Side-chain changes in an antibody Fv designed against Cas2

The starting design is an antibody Fv that sits on a largely helical face of the CRISPR-associated endoribonuclease Cas2 from Anaerovibrio slackiae. Every structure and binding effect described here comes from computation rather than measurement.

Target sequence: MKYLICYDVSSDKCRRRIAKYLESFAYRMQYSVFMAQCTSEQIEKVKNKLFCLGNGQADIILTIVPLCQSCEAKMWQFGKPMEVAPICVIA

Starting design: VH: QVQLVQSGGGVVQPGRSLKLSCLASGYTDIPSYLNWVKQRPGRGLEWIGRINTAKDITHYNQDFKDRFTISRDKSKNTLYLQMNSLRPEDTAVYYCARDDPFDNFDWGQGTLVTVSS VL: DIQMTQSPSTLSASVGDRVTITCKASENDIYELSWYQQKPGKAPKLLIYGARFLQTGVPSRFSGSGSGTDFTLTISSLQPDDFATYYCGQDEDDTLTFGQGTKVEVK

Computed backbone of the complex, before any changes:
Amino acid sequence: MKYLICYDVSSDKCRRRIAKYLESFAYRMQYSVFMAQCTSEQIEKVKNKLFCLGNGQADIILTIVPLCQSCEAKMWQFGKPMEVAPICVIA
Amino acid sequence: QVQLVQSGGGVVQPGRSLKLSCLASGYTDIPSYLNWVKQRPGRGLEWIGRINTAKDITHYNQDFKDRFTISRDKSKNTLYLQMNSLRPEDTAVYYCARDDPFDNFDWGQGTLVTVSS
Amino acid sequence: DIQMTQSPSTLSASVGDRVTITCKASENDIYELSWYQQKPGKAPKLLIYGARFLQTGVPSRFSGSGSGTDFTLTISSLQPDDFATYYCGQDEDDTLTFGQGTKVEVK
């Protein structure tokens, strides 16, 4: 299933670490917004890792939204997509 | 289940070269780091370096960068460690290890290298 | 480079004991900390990732805690299968660093 992963945090170091982790398996849609294809087991490990990376940051917000195929097909996007070098994504 | 099967070890004389192999199976497109780790007899674990399978970018512990080279053959799904100018202190068990973004961390069985005259 | 210091280096214990191993980082803000178990003649095995999360198949008597520079592996009730050497490790800035190890042996 696909997941939209969003975060907001004031610490530059924390933000870079979260981005670096997500870039290893997910497609970057916006600076703090990623799309990932994960199994149920994989997304639980992603949640655990993101919790670990964000722990201790009082102002962090992490949001993961599962996207069904019909909902994804209705997604509206405007502007230039971010250029993303392919990172091997596990379906 | 990812499996890492190692080969290429043995007894060699100082100053010689040896190439270790690590065959990976049970996965195809998982983005991962493939690591080499040294363990001298009775000693702890020492990281040698790794390669990112998505970008083919290598990172090295500076202590090994001058004599050891990490490479892989994607078509054979095999990781290599080329060891040059071997010394007696290179006598160790060498492990390959795979780490992926989902905290799957798999180790090969280890390969013994003995450097002696 | 980040250095990881484990204590104790060797620990003698009996079956049923509560065992605590510590790992201290030379730099603050370590959060990609893992714990590994290694038995003689065997490859290491991942026990704990992200300082606190049990890897699949690891018994619930193992637990991890800590943040920043100080991390702890606890075995709540030591079993015969738990006599081994334990390593902490961290993955930061594309490098992997291990502690020197803690040997847990029969008292």
């Amino acid at each position: 299933m696909k997941y939209l992963i969003c975060y907001d945090v004031s610490s530059d170091k924390c933000r870079r670490r979260i981005a670096k982790y997500l870039e290893s398996f997910a497609y970057r849609m916006q600076y703090s917004v990623f799309m990932a294809q994960c199994t149920s087991e994989q997304i639980e490990k992603v949640k655990n890792k993101l919790f670990c990376l964000g722990n201790g940051q009082a102002d962090i917000i992490l949001t993961i939204v599962p996207l069904c195929q019909s909902c994804e097909a209705k997604m509206w996007q405007f502007g230039k997509p971010m250029e993303v070098a392919p990172i091997c994504v596990i379906a | 289940q990812v499996q890492l099967v190692q080969s290429g070890g043995g007894v060699v004389q100082p100053g010689r070269s040896l190439k270790l192999s690590c065959l990976a199976s049970g996965y195809t497109d998982i983005p991962s780091y493939l690591n080499w780790v040294k363990q001298r007899p009775g000693r702890g674990l020492e990281w040698i370096g790794r390669i990112n399978t998505a970008k083919d970018i290598t990172h090295y512990n500076q202590d090994f960068k001058d004599r050891f080279t990490i490479s892989r053959d994607k078509s054979k799904n095999t990781l290599y460690l080329q060891m040059n100018s071997l010394r007696p202190e290179d006598t160790a068990v060498y492990y390959c290890a795979r780490d992926d973004p989902f905290d799957n961390f798999d180790w090969g069985q280890g390969t013994l290298v003995t450097v002696s005259s | 480079d980040i250095q990881m210091t484990q204590s104790p280096s060797t620990l003698s214990a009996s079956v049923g004991d509560r065992v605590t191993i510590t790992c201290k980082a030379s730099e603050n803000d370590i959060y990609e900390l893992s714990w590994y178990q290694q038995k003689p003649g065997k490859a290491p095995k991942l026990l704990i990732y992200g300082a606190r999360f049990l890897q699949t198949g690891v018994p619930s008597r193992f637990s991890g805690s800590g943040s920043g520079t100080d991390f702890t592996l606890t075995i709540s009730s030591l079993q015969p299968d738990d006599f081994a050497t334990y390593y902490c490790g961290q993955d930061e800035d594309d490098t992997l660093t291990f502690g020197q190890g803690t040997k847990v042996e029969v008292k």

Residues are numbered sequentially along each chain. In CDR-H3, heavy-chain Pro101 lies against Cas2 Ser24 and Phe25 and forms a backbone hydrogen bond with Tyr21, while heavy-chain Phe102 nestles among Cas2 Phe25, Cys38, Gln42 and Val46. Light-chain Asp29, Glu32, Glu92 and Asp94 form salt bridges with Cas2 Lys13, Lys49, Arg17 and Lys20, respectively. CDR-L2 and the adjoining framework meet the helix bearing Cas2 Lys45, Asn48 and Phe51. Each round mutates the best design so far, called the reference, and is judged against it.

1. Heavy-chain Phe102His with light-chain Glu32Gln is predicted to weaken binding, so the starting design remains the reference. The smaller, more polar histidine loses phenylalanine's contact with Cas2 Cys38 and its backbone hydrogen bond to Lys45. Glutamine, being neutral, cannot keep the salt bridge to Cas2 Lys49, and light-chain Gln55 also loses its hydrogen bond to Cas2 Lys45. Either mutation could account for the decline.

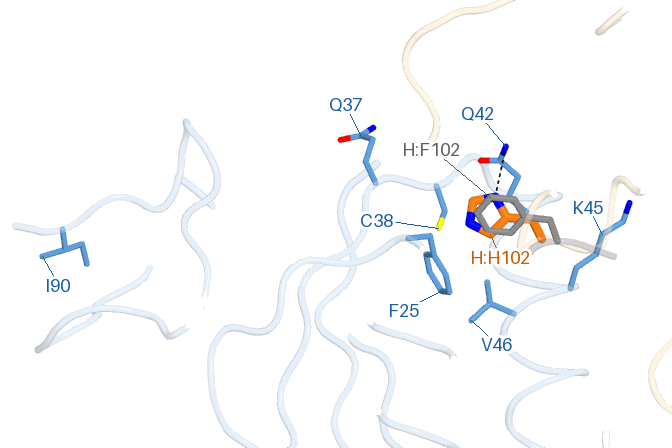
Heavy-chain Phe102His near Cas2 Phe25, Cys38, Gln42 and Val46, with the old side chain gray, the new one orange and target residues blue. The close-ups each come from a single predicted structure, whose polar contacts are dashed; some don't hold up in repeat predictions, and the text doesn't count them.

2. Heavy-chain Asp99Asn and light-chain Tyr31Pro are together computed to be favorable, and both enter the reference. Heavy-chain position 99 has no stable contact before or after, and proline rests against Cas2 Arg17 and Leu53 as tyrosine did. Light-chain Tyr49 gains packing against Cas2 Lys45. Proline may stiffen CDR-L1 while preserving a nonpolar contact, but the two mutations' effects cannot be separated.

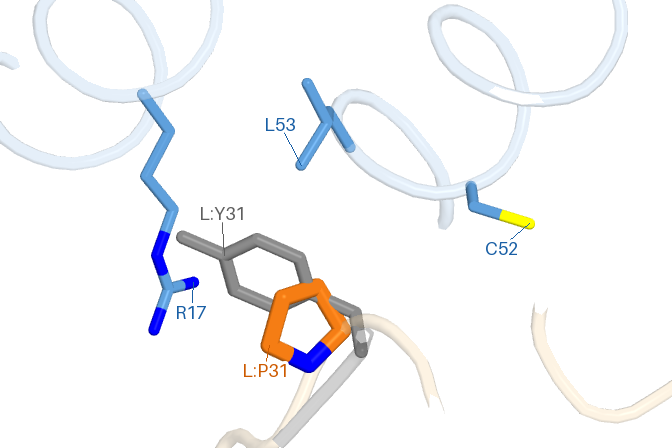
Light-chain Tyr31Pro beside Cas2 Arg17, Cys52 and Leu53.

3. The light-chain pair Ile30Val and Phe53Tyr leaves predicted binding about the same and is not kept. Neither residue at position 30 engages the target. Tyrosine retains phenylalanine's contact with Cas2 Asn48 but not with Cys52, while heavy-chain Asp103 gains a salt bridge to Cas2 Lys49. The loss and gain may offset each other.

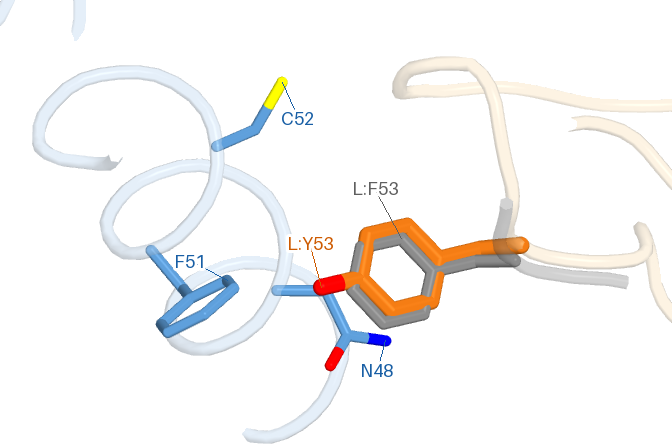
Light-chain Phe53Tyr with Cas2 Asn48, Phe51 and Cys52.

4. Combining heavy-chain Asp103Met with light-chain Ile30Val is predicted to strengthen binding, and this design becomes the reference. Aspartate only grazes Cas2 Lys45, whereas methionine lies against both Lys45 and Lys49. Lysine carries its charge at the end of a long hydrocarbon stem, which a flexible nonpolar side chain can cover. Elsewhere, light-chain Tyr49 adds packing against Cas2 Asn48, light-chain Phe53 trades Cas2 Cys52 for Phe51, and light-chain Thr56 gains a hydrogen bond to Cas2 Glu41. Since the valine makes no lasting contact, methionine is the likelier contributor, although it is not tested alone.

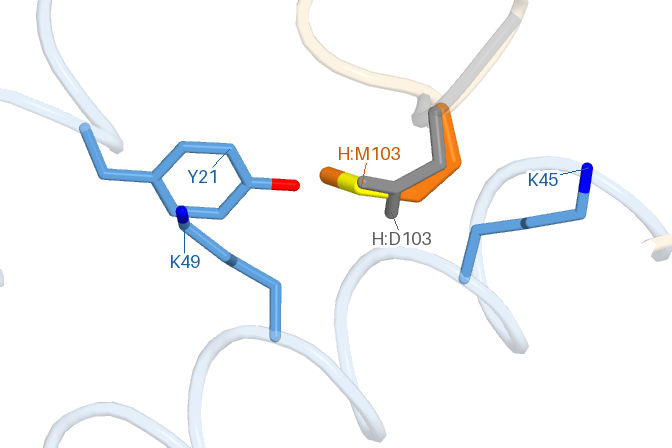
Heavy-chain Asp103Met among Cas2 Tyr21, Lys45 and Lys49.

5. Heavy-chain Ala54Leu plus light-chain Phe53Tyr is computed to be roughly neutral, and the reference stands. The alanine, which touches Cas2 Ile87 in the starting design, has no stable partner by now, and leucine merely brushes Cas2 Glu23. Tyrosine stays against Cas2 Asn48 but leaves Phe51, with no evident net cost.

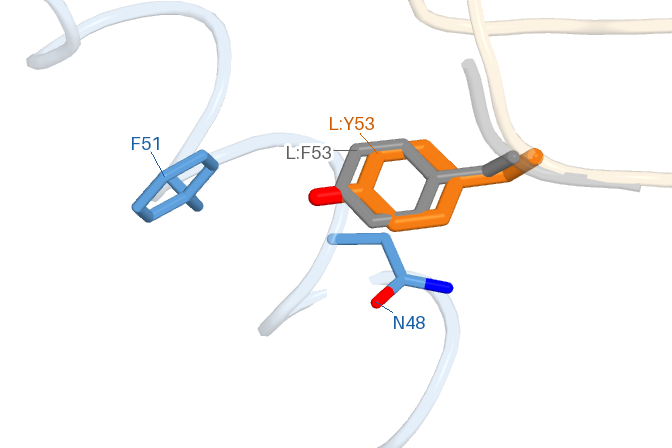
Light-chain Phe53Tyr next to Cas2 Asn48 and Phe51.

6. Heavy-chain Pro31Gln with light-chain Tyr49Asp is computed to be unfavorable, and both are discarded. Where proline scarcely reaches Cas2 Ser24, glutamine hydrogen-bonds to its backbone and contacts both Ser24 and Phe25. The short aspartate, however, loses tyrosine's packing against Cas2 Lys45 and Asn48 and its hydrogen bond to Asn48. The Fv shifts, nearby packing rearranges, and light-chain Gln55 releases Cas2 Lys45. Losing the tyrosine plausibly outweighs whatever the glutamine adds.

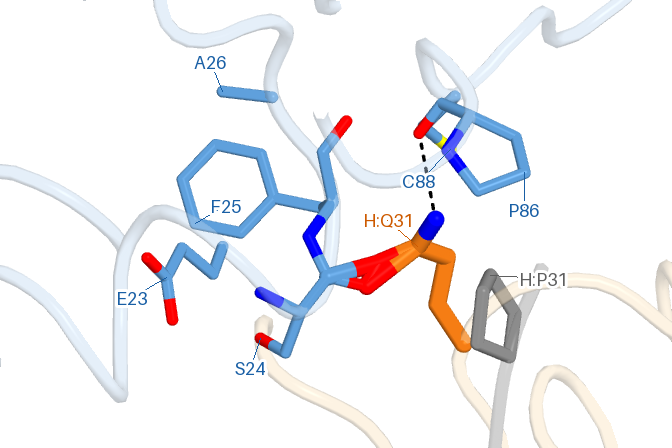
Heavy-chain Pro31Gln near Cas2 Glu23, Ser24, Phe25 and Ala26.

7. Heavy-chain Pro101Arg and light-chain Phe53Met are predicted to weaken binding greatly, so neither is retained. In the reference, the proline meets Cas2 Tyr21, Ser24 and Phe25, and the phenylalanine meets Asn48 and Phe51. The mutant cannot be placed reliably on the target, leaving no new contacts to interpret. One possibility is that arginine disturbs the shape of CDR-H3 while bringing positive charge to an already basic surface.

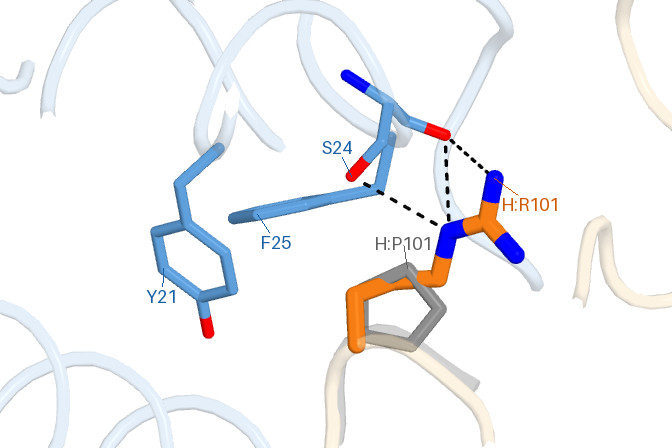
Heavy-chain Pro101Arg with Cas2 Tyr21, Ser24 and Phe25.

8. With heavy-chain Ile57Thr and light-chain Phe53Tyr, predicted binding hardly moves, and the reference is unchanged. Neither isoleucine nor threonine holds a contact with the target. Tyrosine again keeps Cas2 Asn48 and gives up Phe51, and light-chain Glu32 slips away from Cas2 Leu53. These lost contacts appear to matter little here.

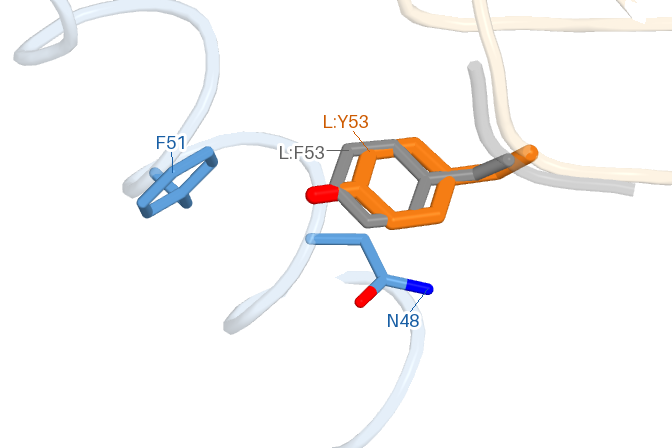
Light-chain Phe53Tyr alongside Cas2 Asn48 and Phe51.

9. The light-chain mutations Asp94Asn and Leu96Trp make no appreciable computed difference and are set aside. Asparagine reduces the salt bridge with Cas2 Lys20 to a glancing touch, and tryptophan, like leucine, finds no stable partner. Heavy-chain Pro31 picks up a contact with Cas2 Cys88. The salt bridge may be worth little, as is common when water competes for the charges.

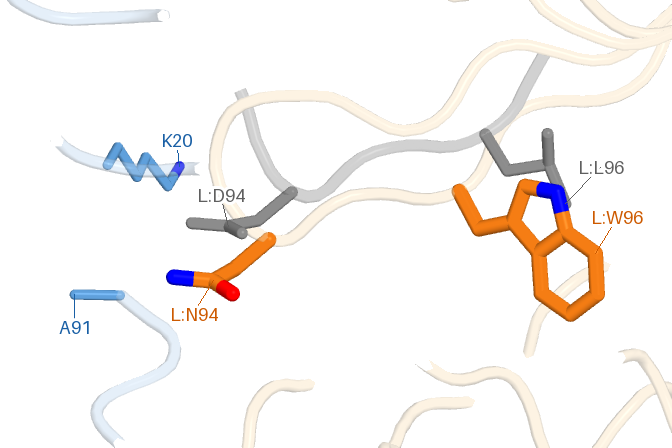
Light-chain Asp94Asn and Leu96Trp with Cas2 Lys20 and Ala91.

10. Pairing heavy-chain Asn52Asp with light-chain Phe53Tyr is predicted to leave binding much as it is, so the reference holds. Like the asparagine it replaces, aspartate makes no sustained contact, which suggests that extra negative charge needs a nearby partner to help. Tyrosine once more touches Cas2 Asn48 without Phe51.

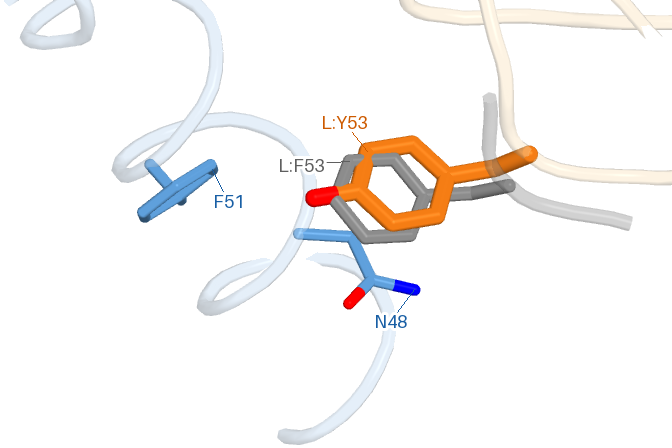
Cas2 Asn48 and Phe51 around light-chain Phe53Tyr.

11. Light-chain Arg52Asn and Phe53Leu are computed to be unfavorable and are dropped. Both original side chains lean on Cas2 Phe51, and neither replacement does, although leucine still reaches Asn48. Light-chain Pro31 also loses Cas2 Leu53, and light-chain Thr56 loses its hydrogen bond to Cas2 Glu41. Because the Phe53Tyr variants tolerate a partial loss of contact with Cas2 Phe51, the cost may come from uncovering that ring more fully.

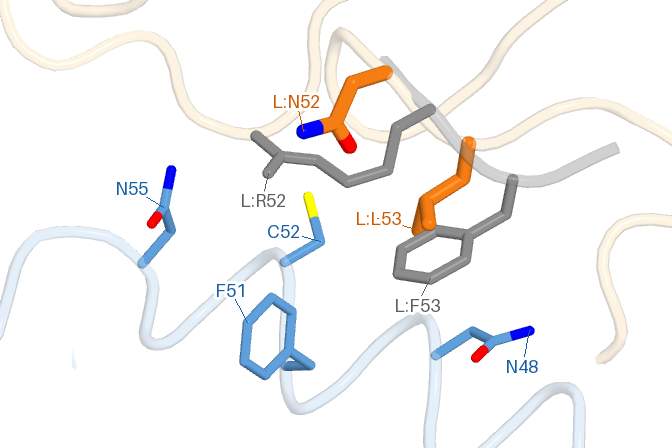
Light-chain Arg52Asn and Phe53Leu near Cas2 Asn48, Phe51, Cys52 and Asn55.

12. Heavy-chain Ser32Ala together with light-chain Phe53Tyr is essentially neutral in the prediction and is not carried forward. Neither serine nor alanine engages Cas2, so removing the hydroxyl breaks no stable bond across the interface. Tyrosine repeats its pattern of holding Cas2 Asn48 and releasing Phe51.

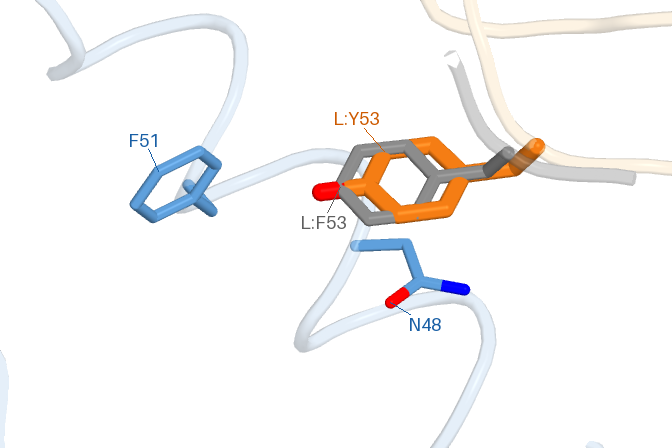
Light-chain Phe53Tyr shown with Cas2 Asn48 and Phe51.

13. Introducing light-chain Tyr49Val and Phe53Leu is predicted to weaken binding, and the reference stays. Valine makes none of tyrosine's contacts with Cas2 Lys45 and Asn48, while leucine keeps Asn48 but loses Phe51. Light-chain Gln55 and Thr56 lose their hydrogen bonds to Cas2 Lys45 and Glu41. New heavy-chain packing against Cas2 Lys45, Asn48 and Ile90 apparently fails to compensate. Valine probably lacks the reach, as well as the hydroxyl, to stand in for tyrosine.

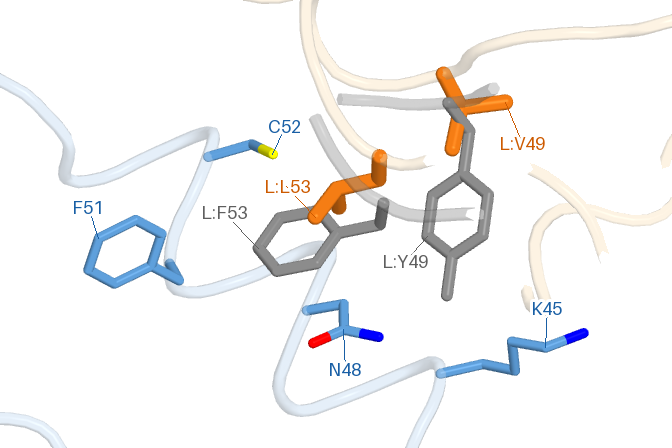
Light-chain Tyr49Val and Phe53Leu beside Cas2 Lys45, Asn48, Phe51 and Cys52.

14. Heavy-chain Phe102Leu with light-chain Pro31Val is computed to be strongly unfavorable, and neither is adopted. Leucine retains only Cas2 Gln42, losing Phe25, Cys38, Val46 and the backbone hydrogen bond to Lys45. Valine keeps Cas2 Arg17 but loses Cys52 and Leu53, which proline touches in the reference. Heavy-chain Pro101 gains packing against Cas2 Tyr21, but both mutations withdraw from hydrophobic patches. Shape therefore seems to matter as well as nonpolar character, though each mutation's share is unknown.

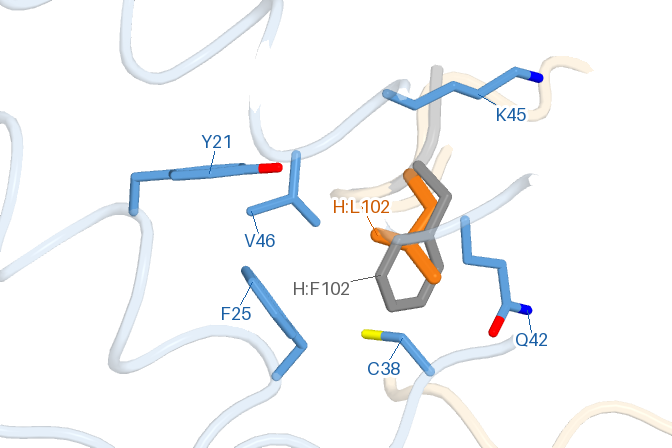
Heavy-chain Phe102Leu among Cas2 Tyr21, Phe25, Cys38, Gln42, Lys45 and Val46.

15. Light-chain Tyr49Asp and Thr56Trp are predicted to weaken binding, leaving the reference in place. Aspartate again loses tyrosine's hold on Cas2 Lys45 and Asn48, and bulky tryptophan offers nothing in place of threonine's hydrogen bond to Glu41. Neighboring packing rearranges, and light-chain Gln55 loses Cas2 Lys45, as it does whenever the tyrosine is replaced. The ring may thus help position its neighbors.

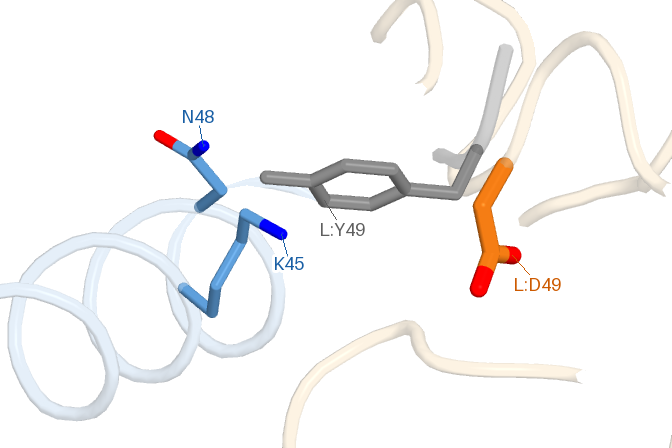
Light-chain Tyr49Asp with Cas2 Lys45 and Asn48.

The best design is the reference established in round 4, carrying heavy-chain Asp99Asn and Asp103Met and light-chain Ile30Val and Tyr31Pro. It is predicted to bind far more strongly than the starting design, and its interface is modelled with confidence.

Final design: VH: QVQLVQSGGGVVQPGRSLKLSCLASGYTDIPSYLNWVKQRPGRGLEWIGRINTAKDITHYNQDFKDRFTISRDKSKNTLYLQMNSLRPEDTAVYYCARNDPFMNFDWGQGTLVTVSS VL: DIQMTQSPSTLSASVGDRVTITCKASENDVPELSWYQQKPGKAPKLLIYGARFLQTGVPSRFSGSGSGTDFTLTISSLQPDDFATYYCGQDEDDTLTFGQGTKVEVK

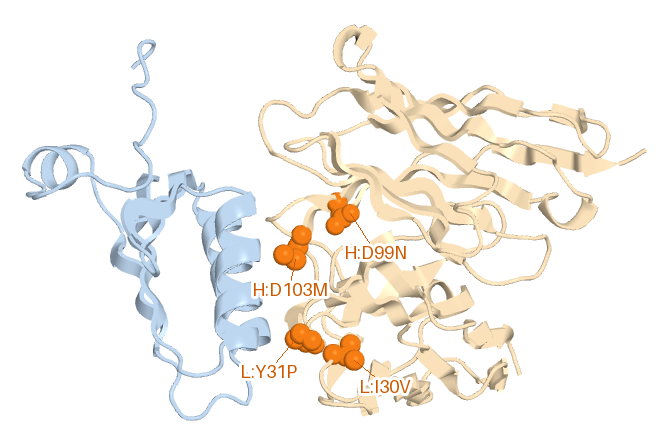
The final complex, with Cas2 pale blue, the Fv pale orange and side chains that differ from the start as orange spheres.

Against this face of Cas2, the predictions favor a nonpolar CDR-H3 tip: heavy-chain Pro101 beside Cas2 Ser24 and Phe25, a phenyl ring at heavy-chain 102 among Cas2 Phe25, Cys38 and Val46, and a flexible methionine at heavy-chain 103 along Cas2 Lys45 and Lys49. On the light chain, they favor compact Pro31, aromatic and hydrogen-bonding Tyr49, long Arg52 against Cas2 Phe51, either phenylalanine or tyrosine at 53, and polar Gln55 and Thr56. Acidic light-chain residues at 29, 32 and 92 to 94 complement the target's lysines and arginines, although the charge at 94 appears dispensable.

The changes to avoid are histidine or leucine at heavy-chain 102, arginine at heavy-chain 101, and short side chains at light-chain 49. Light-chain Val31, Gln32, Asn52, Leu53, Met53 and Trp56 also appear only in designs predicted to bind more weakly. Because every round changes two residues, these preferences remain inferences about the individual positions.